Fitting a helical minibinder to a DUF3168 protein

How does a small helical protein grip a surface that mixes exposed backbone, greasy side chains and scattered charges? The target, a DUF3168 domain-containing protein from Alcaligenaceae, poses this problem across its strands and loops. Polar groups that give up water need new partners, and nonpolar patches need cover that fits. All structures and binding outcomes here are computed, and no experiment backs them.

Target: MLDDVKAWIQAIIGSGYAYSMGMWVDNASNSASKICSIQAGGGSPPVVDTRHQRIRVVLLGGREQTPGGASDKATIMTDANALVRATLNGPVPCGTATINTISEPIGPGYTTESRPWVEVSFEILF

Starting binder: STEAMFRRYVPKLVRLYDESYEARSATLREFRAEAKARGVSNRDFKILGQRLHDEVPRRYRELAAQ

The 66-residue binder meets the target mainly through its second and third helices. Each round edits the parent, the best design so far, and is judged against it.

Problem 1. In the binder's third helix, Phe45 rests on target Val92, while His53 touches target Leu125 and hydrogen-bonds to the backbone of target Arg51. What does F45L+H53D do to predicted affinity?

Solution. It lowers it sharply, leaving no reliable pose. Aspartate may be a poor substitute for a ring that both donates a hydrogen bond and covers a leucine, but the edits are not separated.

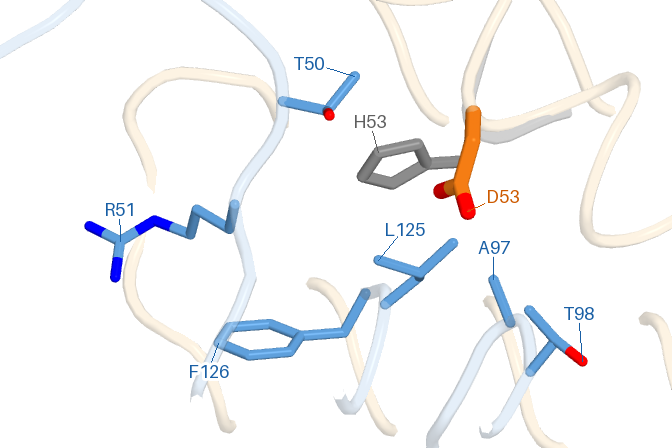
H53D, laid onto the parent's pose near target Arg51, Leu125 and Phe126, with the old side chain gray, the new one orange and target residues blue. These views use one predicted model apiece and draw its polar contacts as dashes; some don't hold up in repeat predictions, and the text doesn't count them.

Problem 2. Binder Ser25, in the second helix, lies against target Gly95, and binder His53 spans target Arg51 and Leu125. Is S25Y+H53G likely to harm binding?

Solution. Yes, harm is predicted, and the pose is uncertain. Tyrosine may crowd the target loop, while glycine removes the ring and tends to loosen helices.

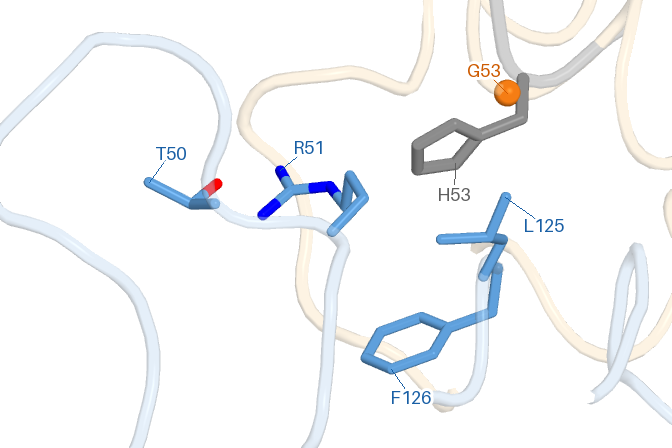
H53G beside target Arg51, Leu125 and Phe126.

Problem 3. Binder Tyr17, in a loop, grazes target Asp49 and Arg51. Binder Arg61, in the third helix, has no lasting contact. Is predicted binding lost with Y17R+R61N?

Solution. No, it is roughly preserved. Arg17 forms a salt bridge with target Asp49 but also lies against the positive Arg51, so attraction and repulsion may cancel. Asn61 makes no lasting contact either.

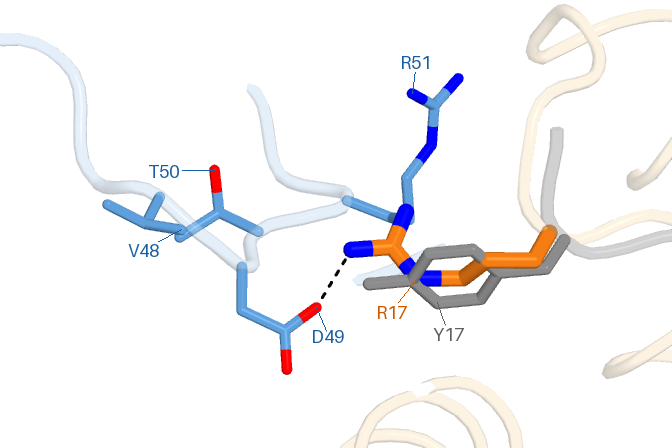
Y17R beside target Asp49 and Arg51.

Problem 4. Binder Arg24, in the second helix, leans on target Arg51 despite their like charges and hydrogen-bonds to the backbone of target Phe126. Binder Arg61 remains unengaged. What does R24E+R61G do to predicted affinity?

Solution. It lowers it. Glu24 gains a salt bridge with target Arg51, but the Phe126 bond from this position goes, as does binder Tyr21's bond to target Asp4. Arginine's reach may matter more than charge matching, or Gly61 may weaken its helix.

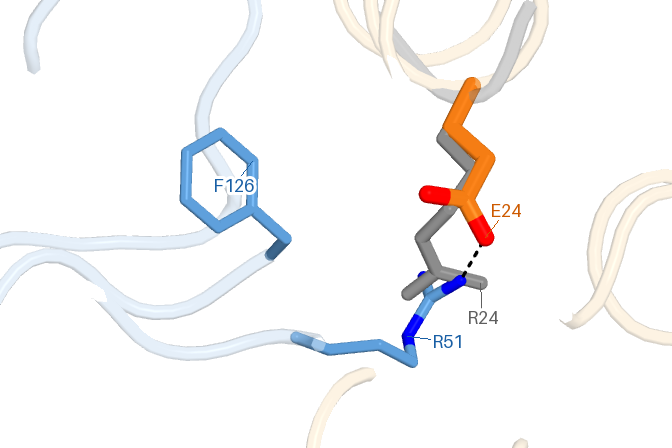
R24E beside target Arg51 and Phe126.

Problem 5. Thr2 and Tyr9, in the binder's first helix, have no steady hold on the target. Is T2V+Y9F likely to harm binding?

Solution. No, a benefit is predicted, and this becomes the parent. Both positions become more hydrophobic, yet neither engages the target, so contacts do not explain the gain.

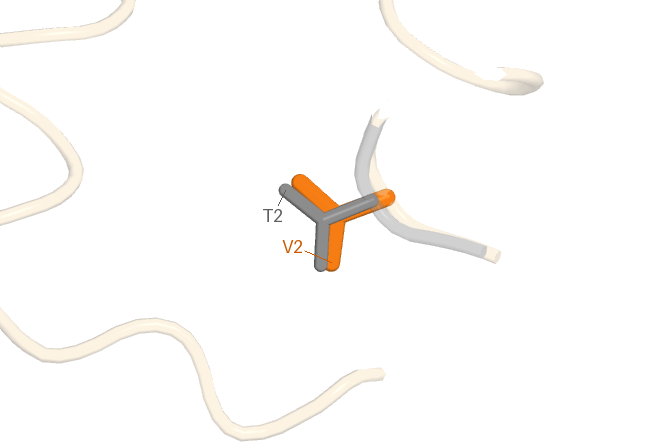
T2V, with no target residue close enough to be drawn.

Problem 6. Binder Glu22, in the second helix, brushes target Met1. Binder Lys46, in the third, hydrogen-bonds to target Thr98 and Asn100 and to the backbones of Thr87 and Ile99. Is predicted binding lost with E22W+K46Y?

Solution. Yes, it declines steeply, with no dependable pose. A rigid tyrosine probably cannot replace a flexible lysine that donates to several oxygens, though the bulky Trp22 may contribute.

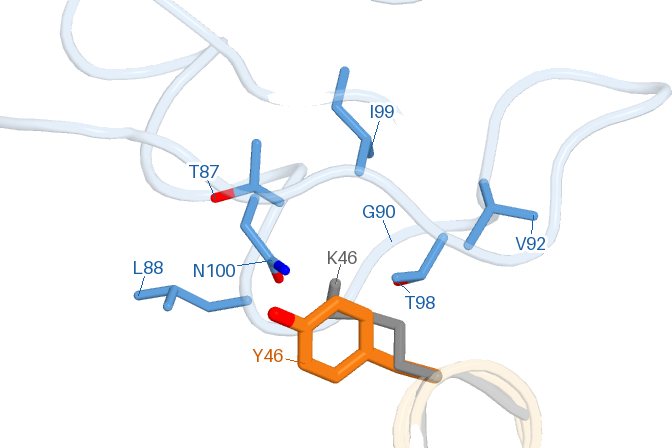
K46Y, laid onto the parent's pose near target Thr87, Thr98, Ile99 and Asn100.

Problem 7. Binder Glu19, in the loop, skims target Arg51, and binder Pro57, in the third helix, skims target Asp49. What does E19S+P57D do to predicted affinity?

Solution. It raises it, giving a new parent. Ser19's backbone hydrogen-bonds to target Thr50, and Asp57 forms a salt bridge with target Arg51. Binder Tyr17 and Arg24 gain bonds to these same target residues, although bonds to target Asp4 and Phe126 go. A better-held target loop may explain the gain, and removing proline may also steady the binder's helix.

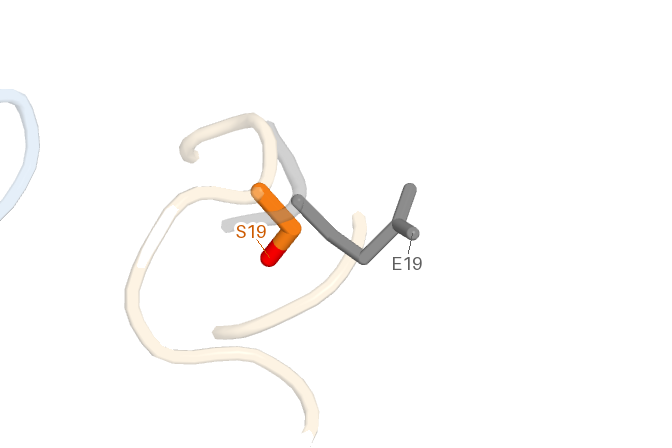
E19S, with no target residue close enough to be drawn.

Problem 8. Binder Arg24 now hydrogen-bonds to target Thr50 and touches Arg51 and Phe126. Binder His53 bonds to target Arg51 and touches His52 and Leu125. Is R24D+H53L likely to harm binding?

Solution. Yes, severe harm is predicted. Asp24 pairs with target Arg51, and Leu53 meets target Ala97, Leu125 and Phe126. These contacts apparently cannot repay the lost hydrogen bonds to the Thr50 and Arg51 loop.

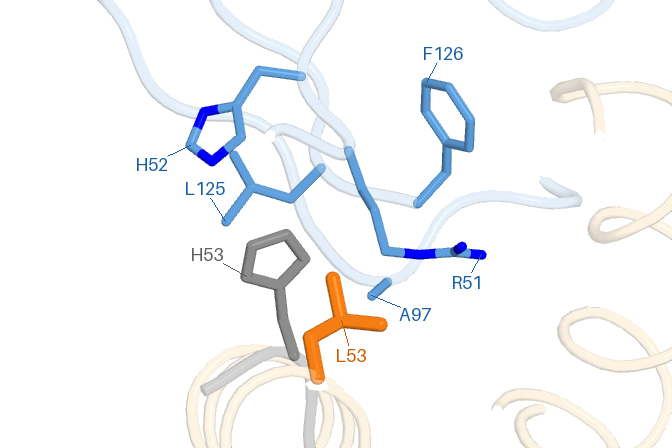
H53L among target Arg51, His52, Ala97, Leu125 and Phe126.

Problem 9. Binder Tyr21, in the second helix, covers target Thr50 and Phe126 and hydrogen-bonds to target Gln53 and the His52 backbone. Binder His53 holds target Arg51. Is predicted binding lost with Y21V+H53R?

Solution. Yes, it falls heavily. Val21 keeps only the contact with target Phe126. Arg53 bonds to the target backbone at Arg51 and Phe126 but brings positive charge near Arg51. Lost coverage and repulsion are both plausible causes.

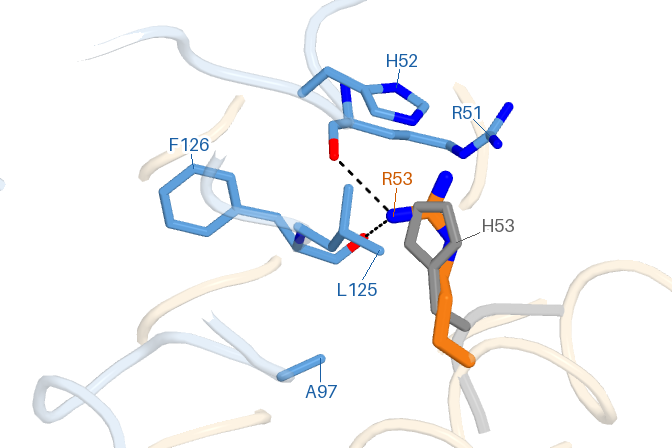
H53R among target Arg51, His52, Leu125 and Phe126.

Problem 10. Binder Tyr17 touches and hydrogen-bonds to target Arg51, and binder Phe45 rests on target Val92. What does Y17H+F45L do to predicted affinity?

Solution. It leaves it about unchanged, and the parent stays. His17 does tyrosine's job, while Leu45 loses its hold on Val92. That contact seems dispensable, which points to H53D as the likelier cause of the loss in round 1.

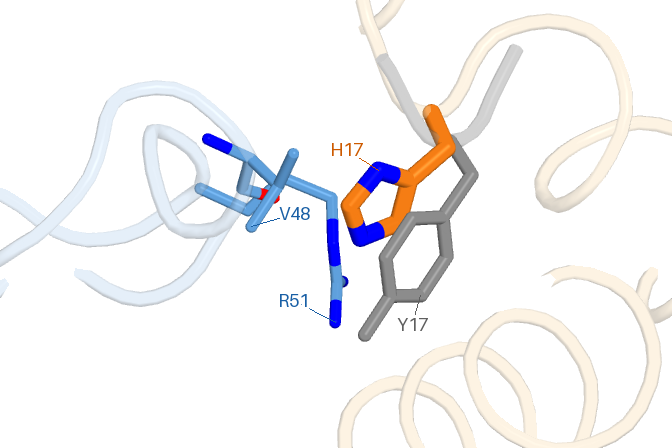
Y17H beside target Val48 and Arg51.

Problem 11. Binder Arg38, in the second helix, has no lasting target contact. Binder Asn42, in the third, sits against target Gly90 and Pro91. Is R38L+N42D likely to harm binding?

Solution. No, it is predicted to help and becomes the parent. Asp42 keeps the same neighbours, Leu38 stays unengaged, and binder Arg43 shifts its contact with target Asn89. This explains little, though aspartate near a helix's start can stabilize it.

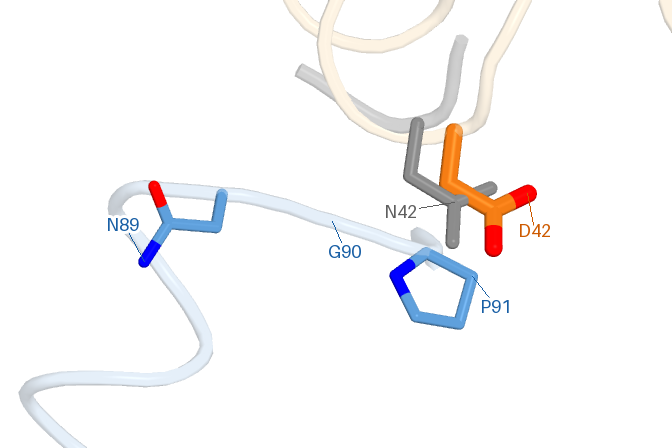
N42D beside target Asn89, Gly90 and Pro91.

Problem 12. Binder Tyr17 bonds to target Arg51, and binder Gly49, in the third helix, just reaches target Ala97. Is predicted binding lost with Y17W+G49I?

Solution. Yes, the decline is large, and no pose is trustworthy. Since position 17 tolerates arginine and histidine, suspicion falls on isoleucine crowding the space glycine leaves, although tryptophan may also be too big.

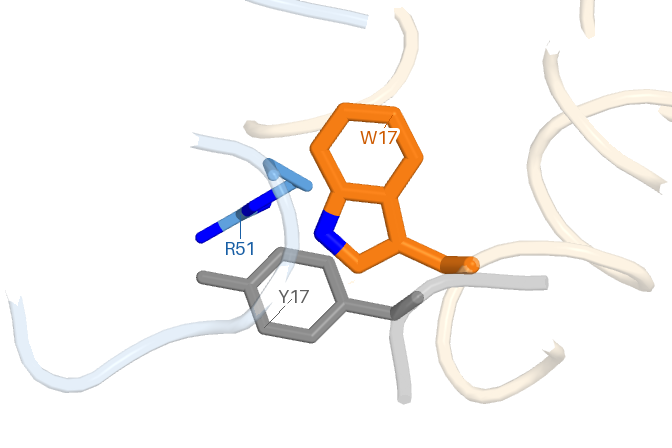
Y17W beside target Arg51.

Problem 13. Binder Arg24 lies on target Arg51 and Phe126. Binder Arg29, in the same helix, forms a salt bridge with target Asp4 and touches Cys94 and Gly95. What does R24W+R29W do to predicted affinity?

Solution. It lowers it greatly. Trp24 keeps both neighbours, but Trp29 retains only target Cys94, and binder Tyr17 and Ser19 lose hydrogen bonds. The missing salt bridge and the added bulk may both count.

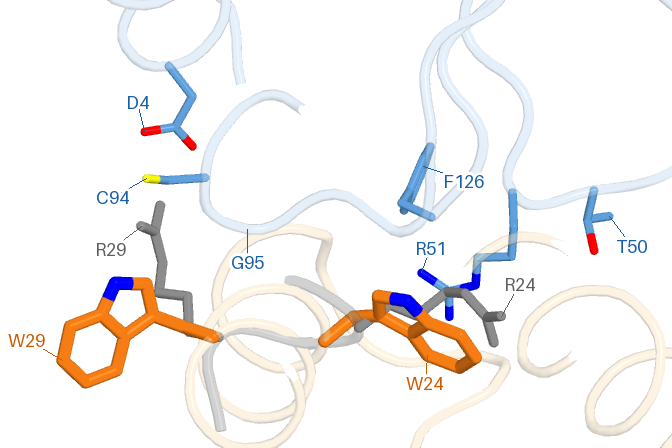
R24W+R29W near target Asp4, Arg51, Cys94 and Phe126.

Problem 14. Binder Ser25 hydrogen-bonds to the backbone of target Gly95, and binder Asp42 touches target Gly90 and Pro91. Is S25A+D42N likely to harm binding?

Solution. Yes, a loss is predicted. Both positions keep their neighbours, but alanine lacks the hydroxyl for the Gly95 bond. Asn42 also reverses part of round 11, so either edit could be responsible.

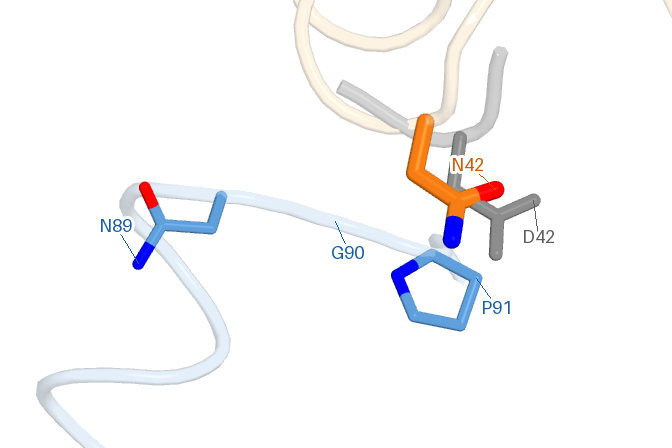
D42N beside target Asn89, Gly90 and Pro91.

Problem 15. Binder Asp42 touches target Gly90 and Pro91. Binder Lys46 makes its cluster of hydrogen bonds and lies along target Thr87, Leu88 and Val92. Is predicted binding lost with D42Y+K46N?

Solution. Yes, it drops markedly. Tyr42 only grazes the loop. Asn46 bonds to target Thr87, Leu88 and Thr98 but misses Ile99 and Asn100, suggesting that polarity without lysine's length and charge is not enough.

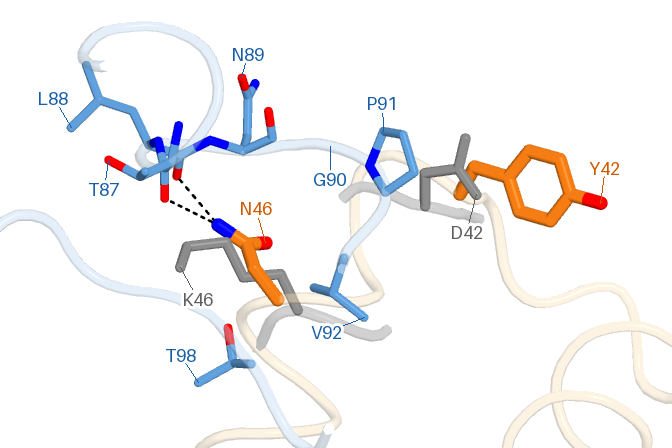
D42Y+K46N near target Thr87, Leu88, Gly90, Pro91 and Thr98.

Problem 16. Binder Arg29 pairs with target Asp4, and binder Lys46 bonds to target Thr87, Thr98, Ile99 and Asn100. What does R29V+K46L do to predicted affinity?

Solution. It lowers it drastically, and the pose shifts. Leu46 lands on target Trp24 and Val25, while Val29 brushes target Thr112. Neither side chain can hydrogen-bond, so the binder probably loses the anchors that position it.

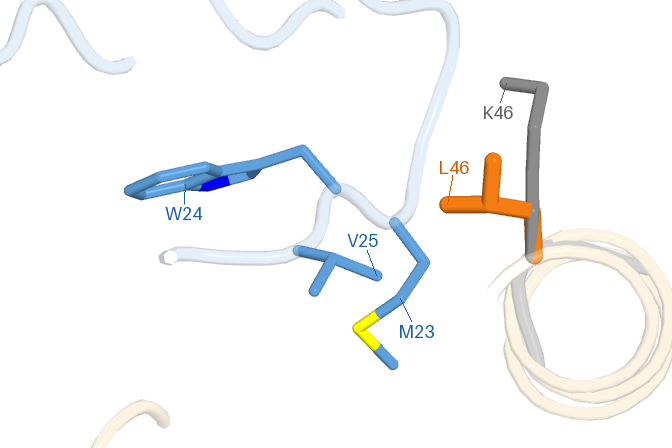
K46L near target Met23, Trp24 and Val25, with the old binder laid onto the new pose.

Problem 17. Binder Asp42 sits on target Gly90 and Pro91. Binder Gln50, in the third helix, touches target Thr98 and hydrogen-bonds to Asn100. Is D42N+Q50Y likely to harm binding?

Solution. Yes, the predicted harm is large. Asn42 keeps its neighbours, and Tyr50 keeps the bond and adds target Leu125, yet binder Tyr21 loses target Thr50, His52 and Gln53. D42N accompanies a smaller loss in round 14, so the new ring may be nudging the binder out of place.

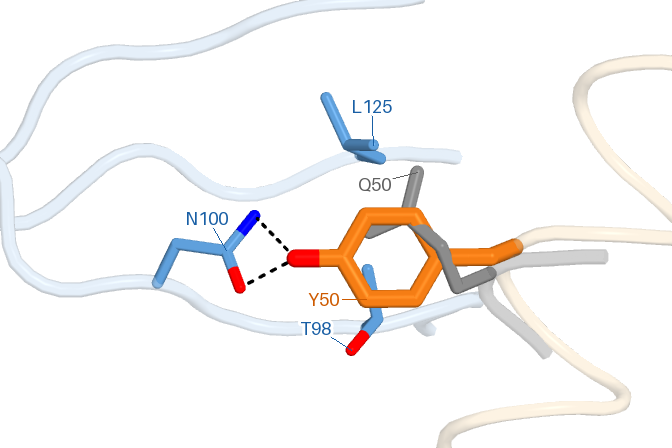
Q50Y beside target Thr98, Asn100 and Leu125.

The best design comes from round 11 and carries T2V+Y9F+E19S+R38L+N42D+P57D. Its modelled interface is confident, and it is predicted to bind far better than the starting binder.

Final binder: SVEAMFRRFVPKLVRLYDSSYEARSATLREFRAEAKALGVSDRDFKILGQRLHDEVDRRYRELAAQ

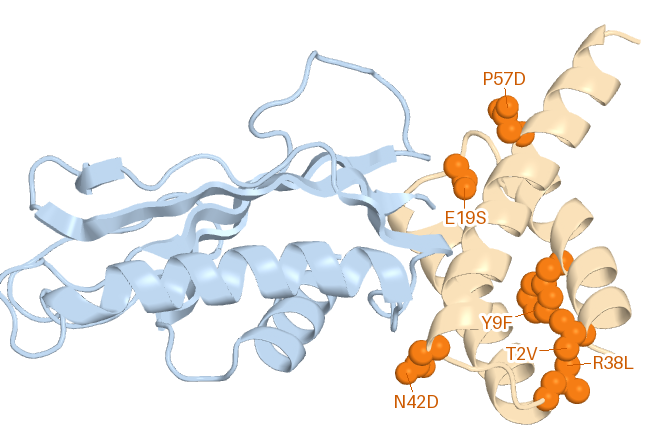
The final complex, with the target pale blue, the binder pale orange and side chains that differ from the start as orange spheres.

What does this target want? Because the edits come in pairs, single-position preferences are inferences. The predictions favor a long, positive hydrogen-bond donor at binder Lys46, supported by Gln50, facing target Thr87 and the Thr98 to Asn100 strand. Around target Arg51 they favor binder His53, Arg24 and the acidic Asp57, with Tyr21 offering a ring and a hydroxyl nearby. Binder Arg29 supplies the charge for target Asp4, Ser25 a small donor for target Gly95, and Leu28, never edited, nonpolar cover for target Ala97 and Phe126.

Binder positions 17 and 45 allow some variation, and the retained Val2, Phe9, Ser19, Leu38 and Asp42 may help indirectly. The predictions argue against replacing Lys46 or His53, making position 24 acidic, stripping the charge from Arg29, or adding bulk at 25, 49 and 50. A new salt bridge or nonpolar contact is not expected to pay if it disrupts the surrounding hydrogen bonds.